# A nanobody against a bacterial DUF2750 domain-containing protein

Target sequence: MADPAWEIEDAEVRETLALPPEARYASFVQLTADWEETWGLKDDNGWIVRGSNSHEAAFPLWPHPTFARLCARGPWEGAVPERISLDELLDDLLPLLDEDAIVVEVFPAPEGPGTVITAAELRRQLQRELDLGE

Starting nanobody: EVQLVESGGGLVQAGGSLRLSCAASGRTSFIKDMGWFRQAPGKERTFVARIDWNSGSTYYADSVKGRFTISRDNAKNTVYLQMNSLKPEDTAIYYCAANLLVDNPDNMKYWGQGTQVTVSS

Here is the predicted structure of the unmutated complex.
């Protein structure tokens, strides 16, 4: 059972999905730092990693399970949102992704892809956001 | 980082049984699979058994099918190897191994220190 997410209004969901990828990326960084959590997708085989059989694998992340759930279709049919705390993200997941050269796809949407960024660079940007919001 | 600690090895007579345990600790949230490998003296380390952590699907080397059973306890972050009908050729150091995030059974990333199993005639 997934932990409860922070509350988001339907209007905010619609407005956020209408943003271009760069703005969704900025929203992801701010919300993840603010709420100290992020979300991936998980199925019976574990965490969803796009292209895991190739040299250009990407781990998708969302700031809220509502957005992740909208993307659980097609090849990801049946996957469910799963919470990753900010501490797990910074200390566990992003270092592991960097070590395996797996990039992050930040905030994909049903209508189009998210922003692709290295795990190391995403970690740096999240840390910068936390420092600014002290 | 994940640390793996094996236990349960020992001396047993042919036809006997042993149960090995491997406890995972540290940053275990991203375990993809865990398994057992073994290395007899002077030989290369070989695959024994593997379990997908999330699905529970199991895989065995032909030489142990029907005699060995791999299982897991998610609450304890522990994998087990029940070894029945042991033969002298099962004598080896048994290593626990794990991968995180994606499967890579040919190149497991994390390894325990091993536990000795000796099967006497």
């Amino acid at each position: 059972m997934a932990d409860p997410a922070w509350e988001i209004e339907d209007a905010e969901v619609r407005e956020t999905l209408a943003l271009p990828p760069e703005a969704r990326y900025a929203s992801f960084v701010q919300l993840t730092a603010d709420w100290e959590e992020t979300w991936g997708l998980k199925d019976d085989n574990g965490w969803i990693v796009r292209g895991s059989n190739s040299h250009e694998a990407a781990f998708p992340l969302w700031p809220h399970p509502t957005f992740a759930r909208l993307c659980a279709r097609g090849p990801w049919e049946g996957a469910v949102p799963e919470r990753i705390s900010l501490d797990e993200l910074l200390d566990d997941l992003l270092p592991l992704l960097d070590e395996d050269a797996i990039v992050v796809e930040v905030f994909p949407a049903p209508e189009g892809p998210g922003t692709v960024i290295t795990a190391a660079e995403l970690r740096r940007q999240l840390q910068r956001e936390l420092d600014l919001g002290e | 980082e994940v640390q793996l600690v094996e236990s349960g090895g020992g001396l047993v007579q042919a036809g006997g049984s042993l149960r090995l345990s491997c406890a995972a600790s540290g940053r275990t949230s991203f375990i993809k699979d865990m398994g057992w490998f073994r290395q007899a003296p002077g030989k290369e380390r070989t695959f024994v058994a593997r379990i997908d952590w999330n699905s529970g699907s199991t895989y065995y080397a032909d030489s142990v099918k029907g005699r060995f059973t791999i299982s897991r306890d998610n609450a304890k972050n522990t994998v087990y190897l029940q070894m029945n009908s042991l033969k002298p050729e099962d004598t080896a150091i048994y290593y626990c191994a794990a991968n995180l995030l994606v499967d890579n059974p040919d190149n497991m990333k994390y390894w325990g220190q091993g536990t000795q199993v000796t099967v006497s005639s």

The site combines a hydrophobic patch (target W47, F59, I84, L93, L96, L97 and I102), acidic helix residues (E88, D92, E99 and D100) and a loop (D44, N45 and G46). Binder F30 in CDR1 and L101 in CDR3 rest on the patch, while CDR2 meets the loop.

Numbering is sequential along each chain rather than by antibody convention, and all mutations are in the binder. However plausible, the structures and binding effects here are computed, not measured.

## The end of CDR3 and the CDR2 contact

The first candidate is Y110R, at a CDR3 tyrosine that only grazes target L96 and E99. Its predicted binding is stronger than that of the starting design.

R110 forms a salt bridge with target E99, and this charge pairing likely explains the gain. Binder F30 also reaches target I84, and the binder's E1 backbone hydrogen-bonds to target D92. Y110R becomes the current lead.

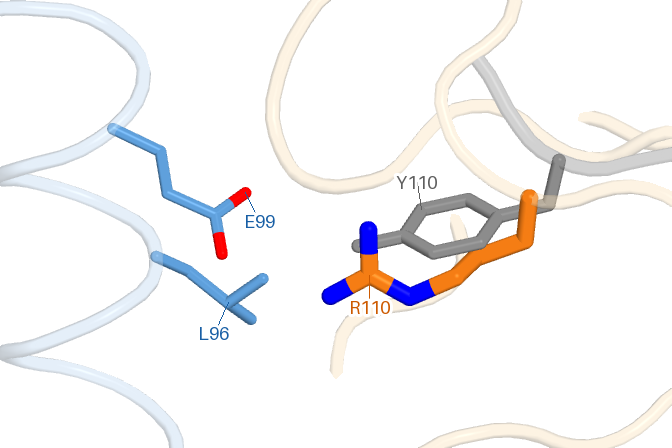
Y110R beside target L96 and E99, with the old side chain gray, the new one orange and target residues blue. Only one of the repeated predictions is pictured each time, with dashes for its possible hydrogen bonds; a bond that most other predictions lack is treated as absent in the text.

D52R changes a CDR2 aspartate in faint contact with target N45. Set against the current lead, it is predicted to bind about the same, and is not kept.

R52 packs against target N45 and hydrogen-bonds to it. Among other shifts, binder N54 stops packing on that residue, so the arginine may simply trade one contact for another.

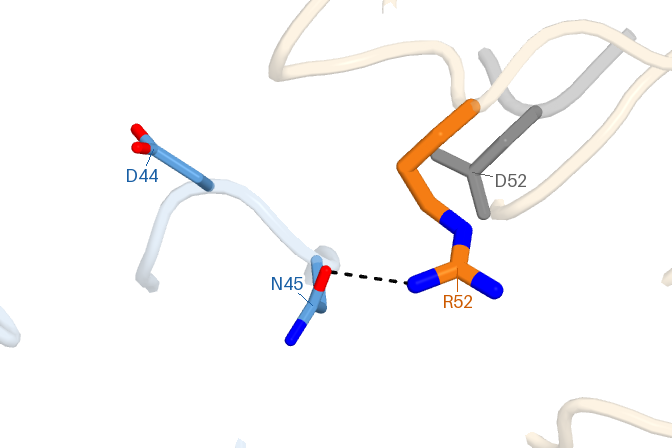
D52R with target D44 and N45.

## CDR1 and CDR3 around the hydrophobic patch

S29H+F30L alters neighbors in CDR1. S29 hydrogen-bonds to target E88 and, through its backbone, to W47, while F30 lies against target W47, I84, D92, L93 and L96. On the prediction, this candidate may well bind far less tightly than the current lead.

No reliable bound arrangement emerges, and the pair is dropped. Losing the broad aromatic ring is a plausible cause, but the histidine could also contribute.

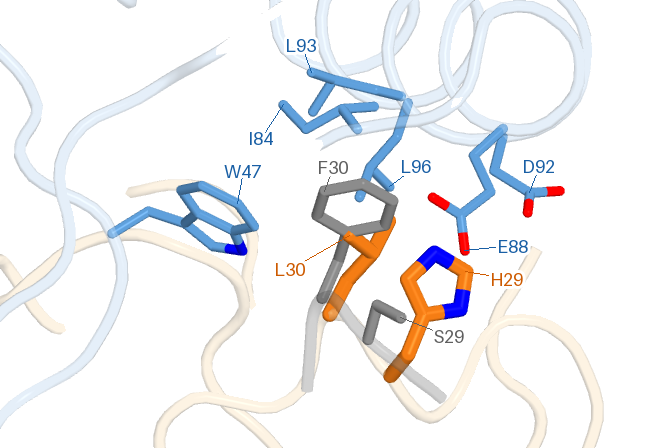
S29H+F30L with target W47, I84, E88, D92, L93 and L96.

R27G removes a CDR1 arginine that packs against target D92 and forms a salt bridge with it. Here the computed binding is stronger than that of the current lead.

G27 hardly reaches target D92, and binder E1 loses its hydrogen bond there and sits near the like-charged target E99. These contacts do not explain the gain, though a less bulky residue may let CDR1 settle better. The current lead is now R27G+Y110R.

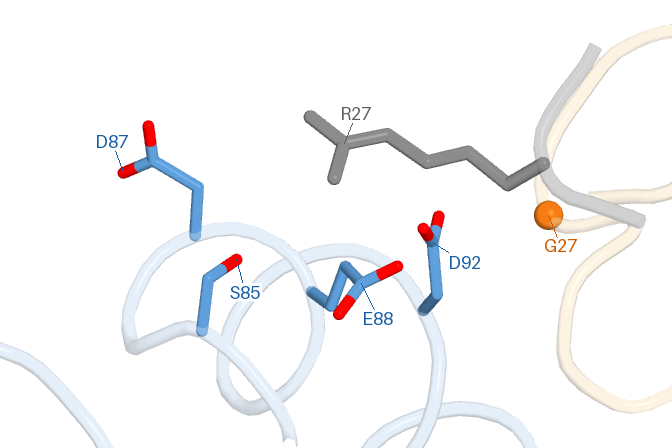
R27G with target S85, D87, E88 and D92.

L101T+V102A shrinks two CDR3 residues. L101 nestles against target F59, L93, L96 and L97, whereas V102 has no steady partner. Next to the current lead, the candidate is predicted to bind more weakly.

A102 packs against target V49, but T101 only brushes target L93, L97, D100 and I102. A short, polar threonine probably covers the patch poorly, although its effect is not isolated. Neither mutation is kept.

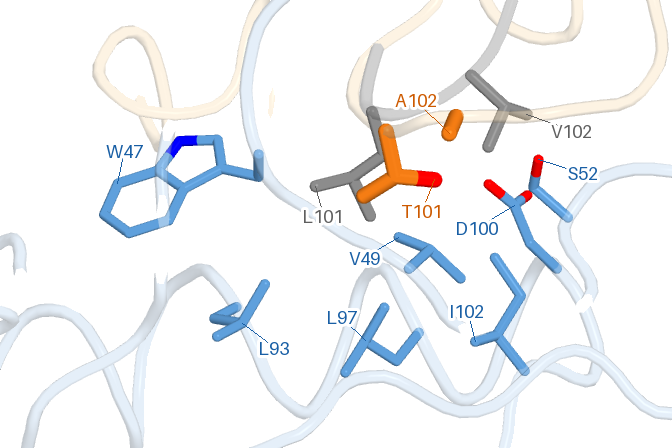
L101T+V102A with target W47, V49, S52, L93, L97, D100 and I102.

S29K replaces the serine that hydrogen-bonds to target E88 and W47. Taken alone, it is expected to bind about as tightly as the current lead, which stays.

K29 retains the backbone bond to target W47, packs against W47 and E88, forms a salt bridge with E88 and bonds to the R83 backbone. The cost of ordering and desolvating a flexible lysine may offset these additions.

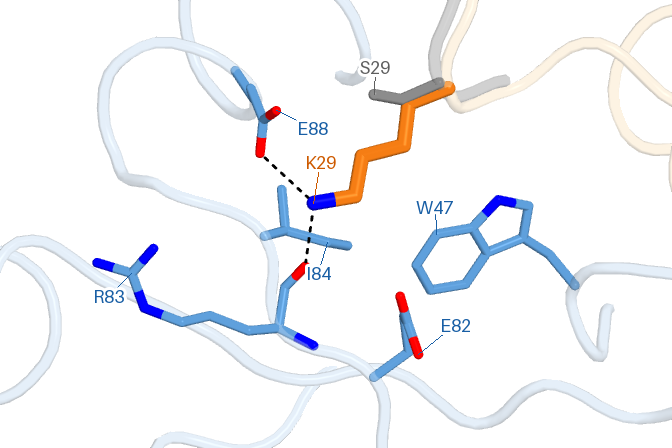
S29K with target W47, E82, R83, I84 and E88.

L101Y puts an aromatic ring where leucine meets target F59, L93, L96 and L97. The modelled binding is far weaker than that of the current lead.

Y101 lies against target L97 and I102 and hydrogen-bonds to target D100, but gives up the rest of leucine's packing. Despite new polar contacts elsewhere, binder K32 and N54 lose their hold on the target loop. Tyrosine may be too large to fit without shifting the nanobody, and leucine stays.

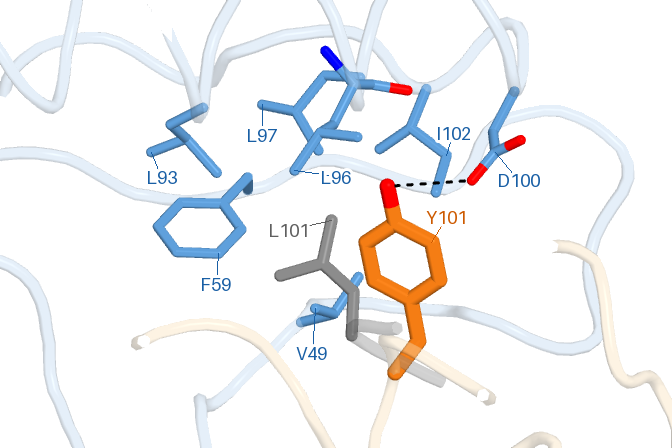
L101Y with target V49, F59, L93, L96, L97, D100 and I102.

## The patch and the target's N45 loop

F30V+N54L changes both the ring lying on target W47, I84, D92 and L93 and the CDR2 asparagine resting on target N45 and G46. Compared with the current lead, the candidate is predicted to bind far more weakly.

It cannot be placed on the target with confidence and is set aside. As in S29H+F30L, the phenylalanine is gone, which suggests that it matters, though N54L may share the responsibility.

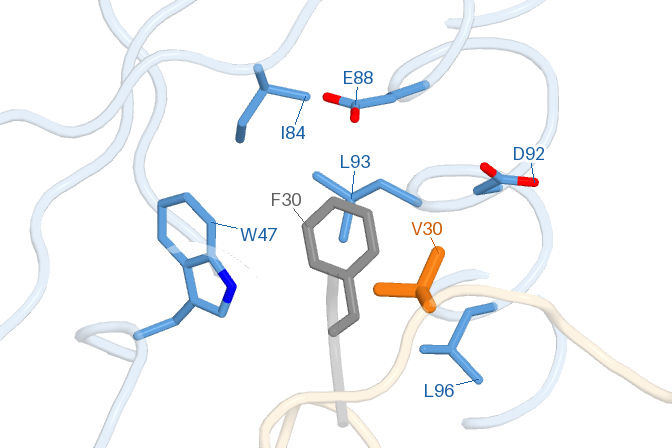
F30V with target W47, I84, E88, D92, L93 and L96.

L101G deletes the side chain that covers target F59, L93, L96 and L97. By itself, it may well bind less tightly than the current lead, according to the prediction.

G101 just skims target W47, and binder K32 and N54 lose their loop contacts. Binder V102 moves onto target F59, L97 and I102, perhaps making up for part of the missing leucine. The mutation is dropped.

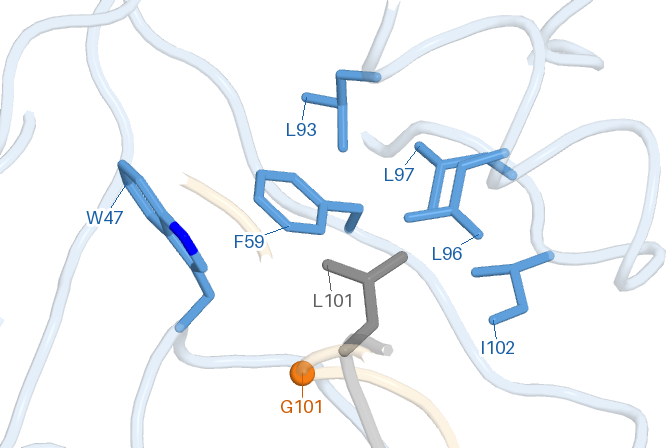
L101G with target W47, F59, L93, L96, L97 and I102.

S55Y+R110H replaces a CDR2 serine lightly touching target D44 and the arginine paired with target E99. This candidate's computed binding is weaker than that of the current lead.

Y55 packs against target D44 and N45 and hydrogen-bonds to N45, but H110, probably mostly uncharged, makes no salt bridge. Binder N54 also leaves the loop, and F30 loses target D92. Either mutation could account for the decline, and neither is kept.

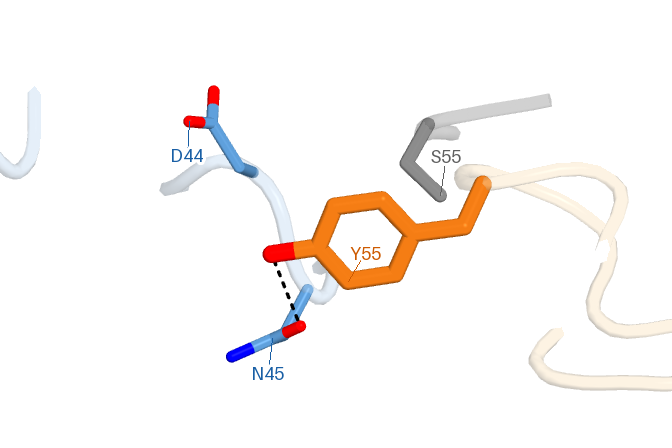
S55Y with target D44 and N45.

S55N+L100E changes the same serine near target D44, along with a CDR3 leucine resting on target L96. Against the current lead, the candidate is predicted to bind tighter.

N55 hydrogen-bonds to target N45, binder E100 still packs against target L96, and binder K109 gains a salt bridge with target E99. The added polar contacts may supply the gain, but neither mutation can be credited alone. Both join R27G+Y110R in the current lead.

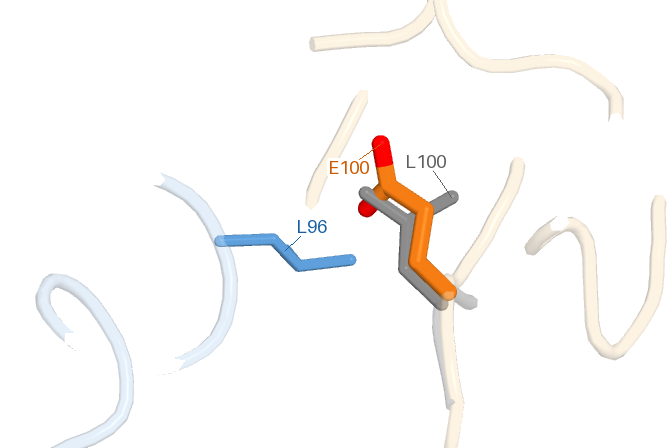
L100E with target L96.

## The flanks of the site: binder positions 102, 27 and 29

V102L lengthens a CDR3 valine that scarcely meets target S52. On its own, it is expected to bind about as tightly as the current lead.

L102 packs against target V49 and I102, possibly too far toward the edge of the patch to add much. Valine stays.

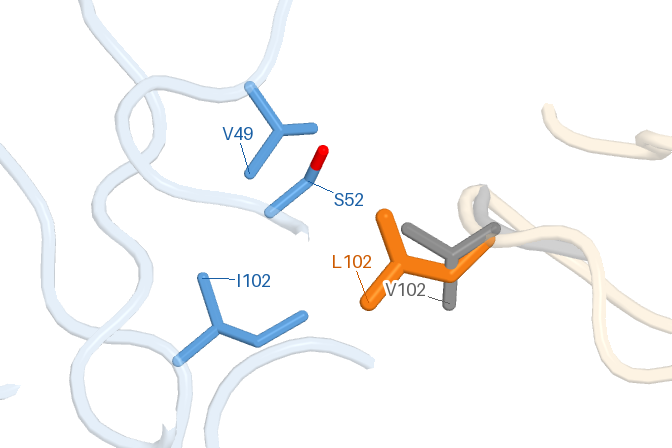
V102L with target V49, S52 and I102.

G27N+S29K replaces the glycine grazing target D92 and the serine bonded to target W47 and E88. Its predicted binding is on par with that of the current lead.

N27 rests on target D92, and K29 repeats its earlier contacts, including the salt bridge with target E88. Water may compete well for these polar partners. The pair is not carried forward.

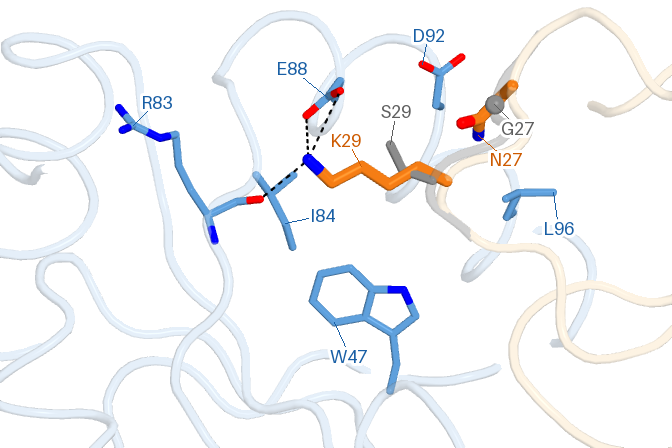
G27N+S29K with target W47, R83, I84, E88, D92 and L96.

S29K+V102L combines mutations at the serine bonded to target W47 and E88 and the valine near target S52. Side by side, candidate and current lead are modelled to bind about equally.

K29 again pairs with target E88, and L102 packs against target V49, S52 and I102. Binder N54 gains a bond to target K42, but K32 and N55 lose theirs to target N45, L101 leaves target L93, and binder D103 nears the like-charged target D100. Gains and losses seem to cancel, and the lead is unchanged.

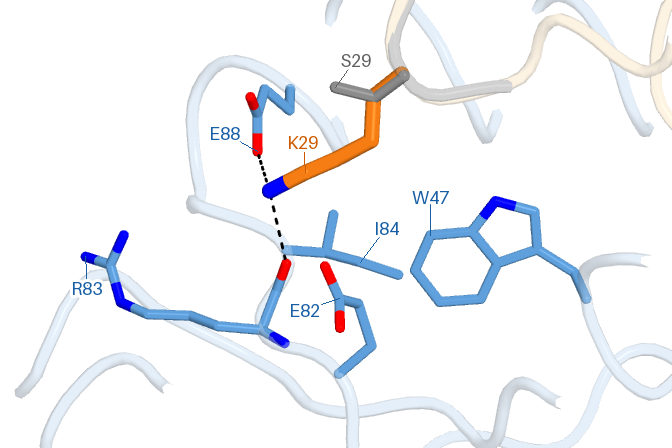
S29K with target W47, E82, R83, I84 and E88.

G27N changes only the glycine at the fringe of target D92. Taken alone, it may well match the current lead in predicted binding.

N27 packs against target D92 and hydrogen-bonds to it and to E88. Binder V102 picks up target V49, while K109 loses its salt bridge with target E99, which may offset the new contacts. Glycine stays.

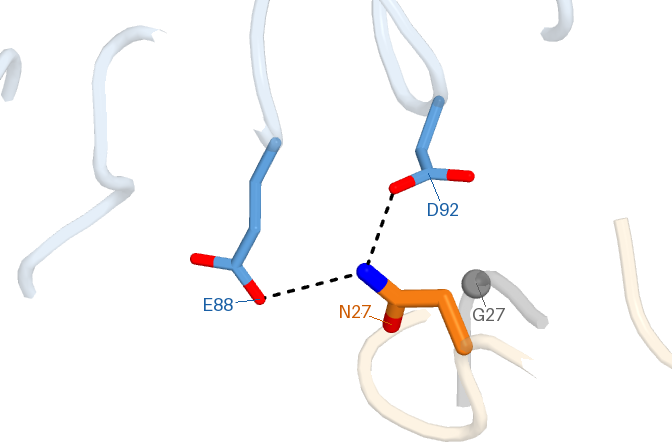
G27N with target E88 and D92.

G27R restores the starting arginine where glycine makes slight contact with target D92. The computed binding is far weaker than that of the current lead.

R27 regains its packing and salt bridge with target D92, so the contacts again offer no explanation. The result agrees with R27G and suggests that accommodating arginine carries a cost that glycine and asparagine avoid. It is not kept.

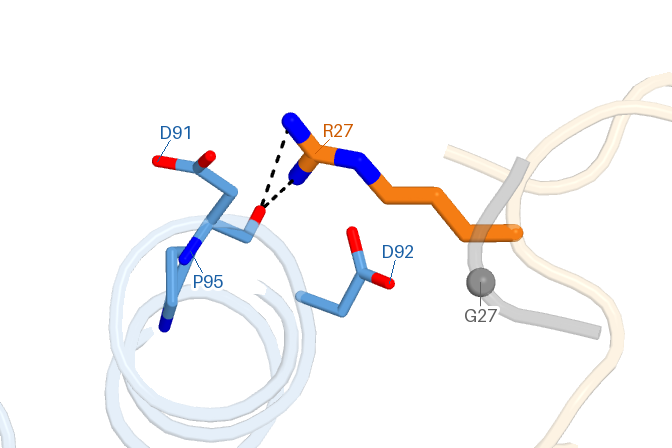
G27R with target D91, D92 and P95.

## The whole interface

The best design is R27G+S55N+L100E+Y110R. It is predicted to bind far more strongly than the starting nanobody, with a confidently modelled interface.

Final sequence: EVQLVESGGGLVQAGGSLRLSCAASGGTSFIKDMGWFRQAPGKERTFVARIDWNNGSTYYADSVKGRFTISRDNAKNTVYLQMNSLKPEDTAIYYCAANELVDNPDNMKRWGQGTQVTVSS

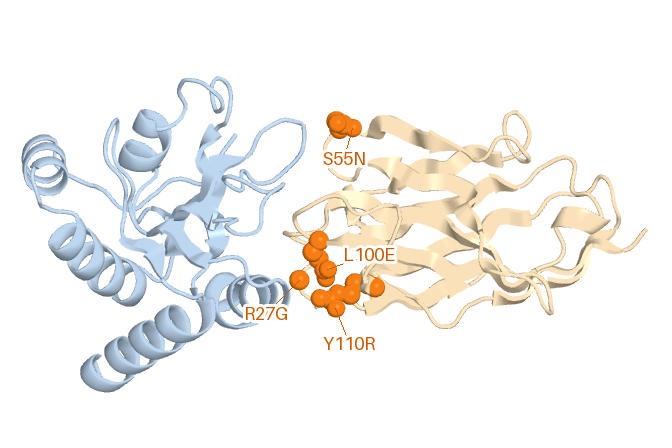
The final complex, with the target pale blue, the binder pale orange and the side chains that differ from the start as orange spheres.

The predictions favor a binder that covers the hydrophobic patch with F30 and L101. Leucine suits position 101 better than glycine or tyrosine. The case for phenylalanine is less direct, since it is only replaced alongside other mutations.

Around that core, they favor positive side chains at binder 109 and 110, facing target E99 and D100. The best design meets the target loop with polar K32, N54 and N55 and target L96 with binder E100, although S55N and L100E are supported only as a pair.

Binder position 27 does well with glycine or asparagine, while lysine at 29 and leucine at 102 add contacts without a predicted benefit. The predictions argue against disturbing the hydrophobic anchors, and against arginine at 27, even though it forms a salt bridge with this acidic surface.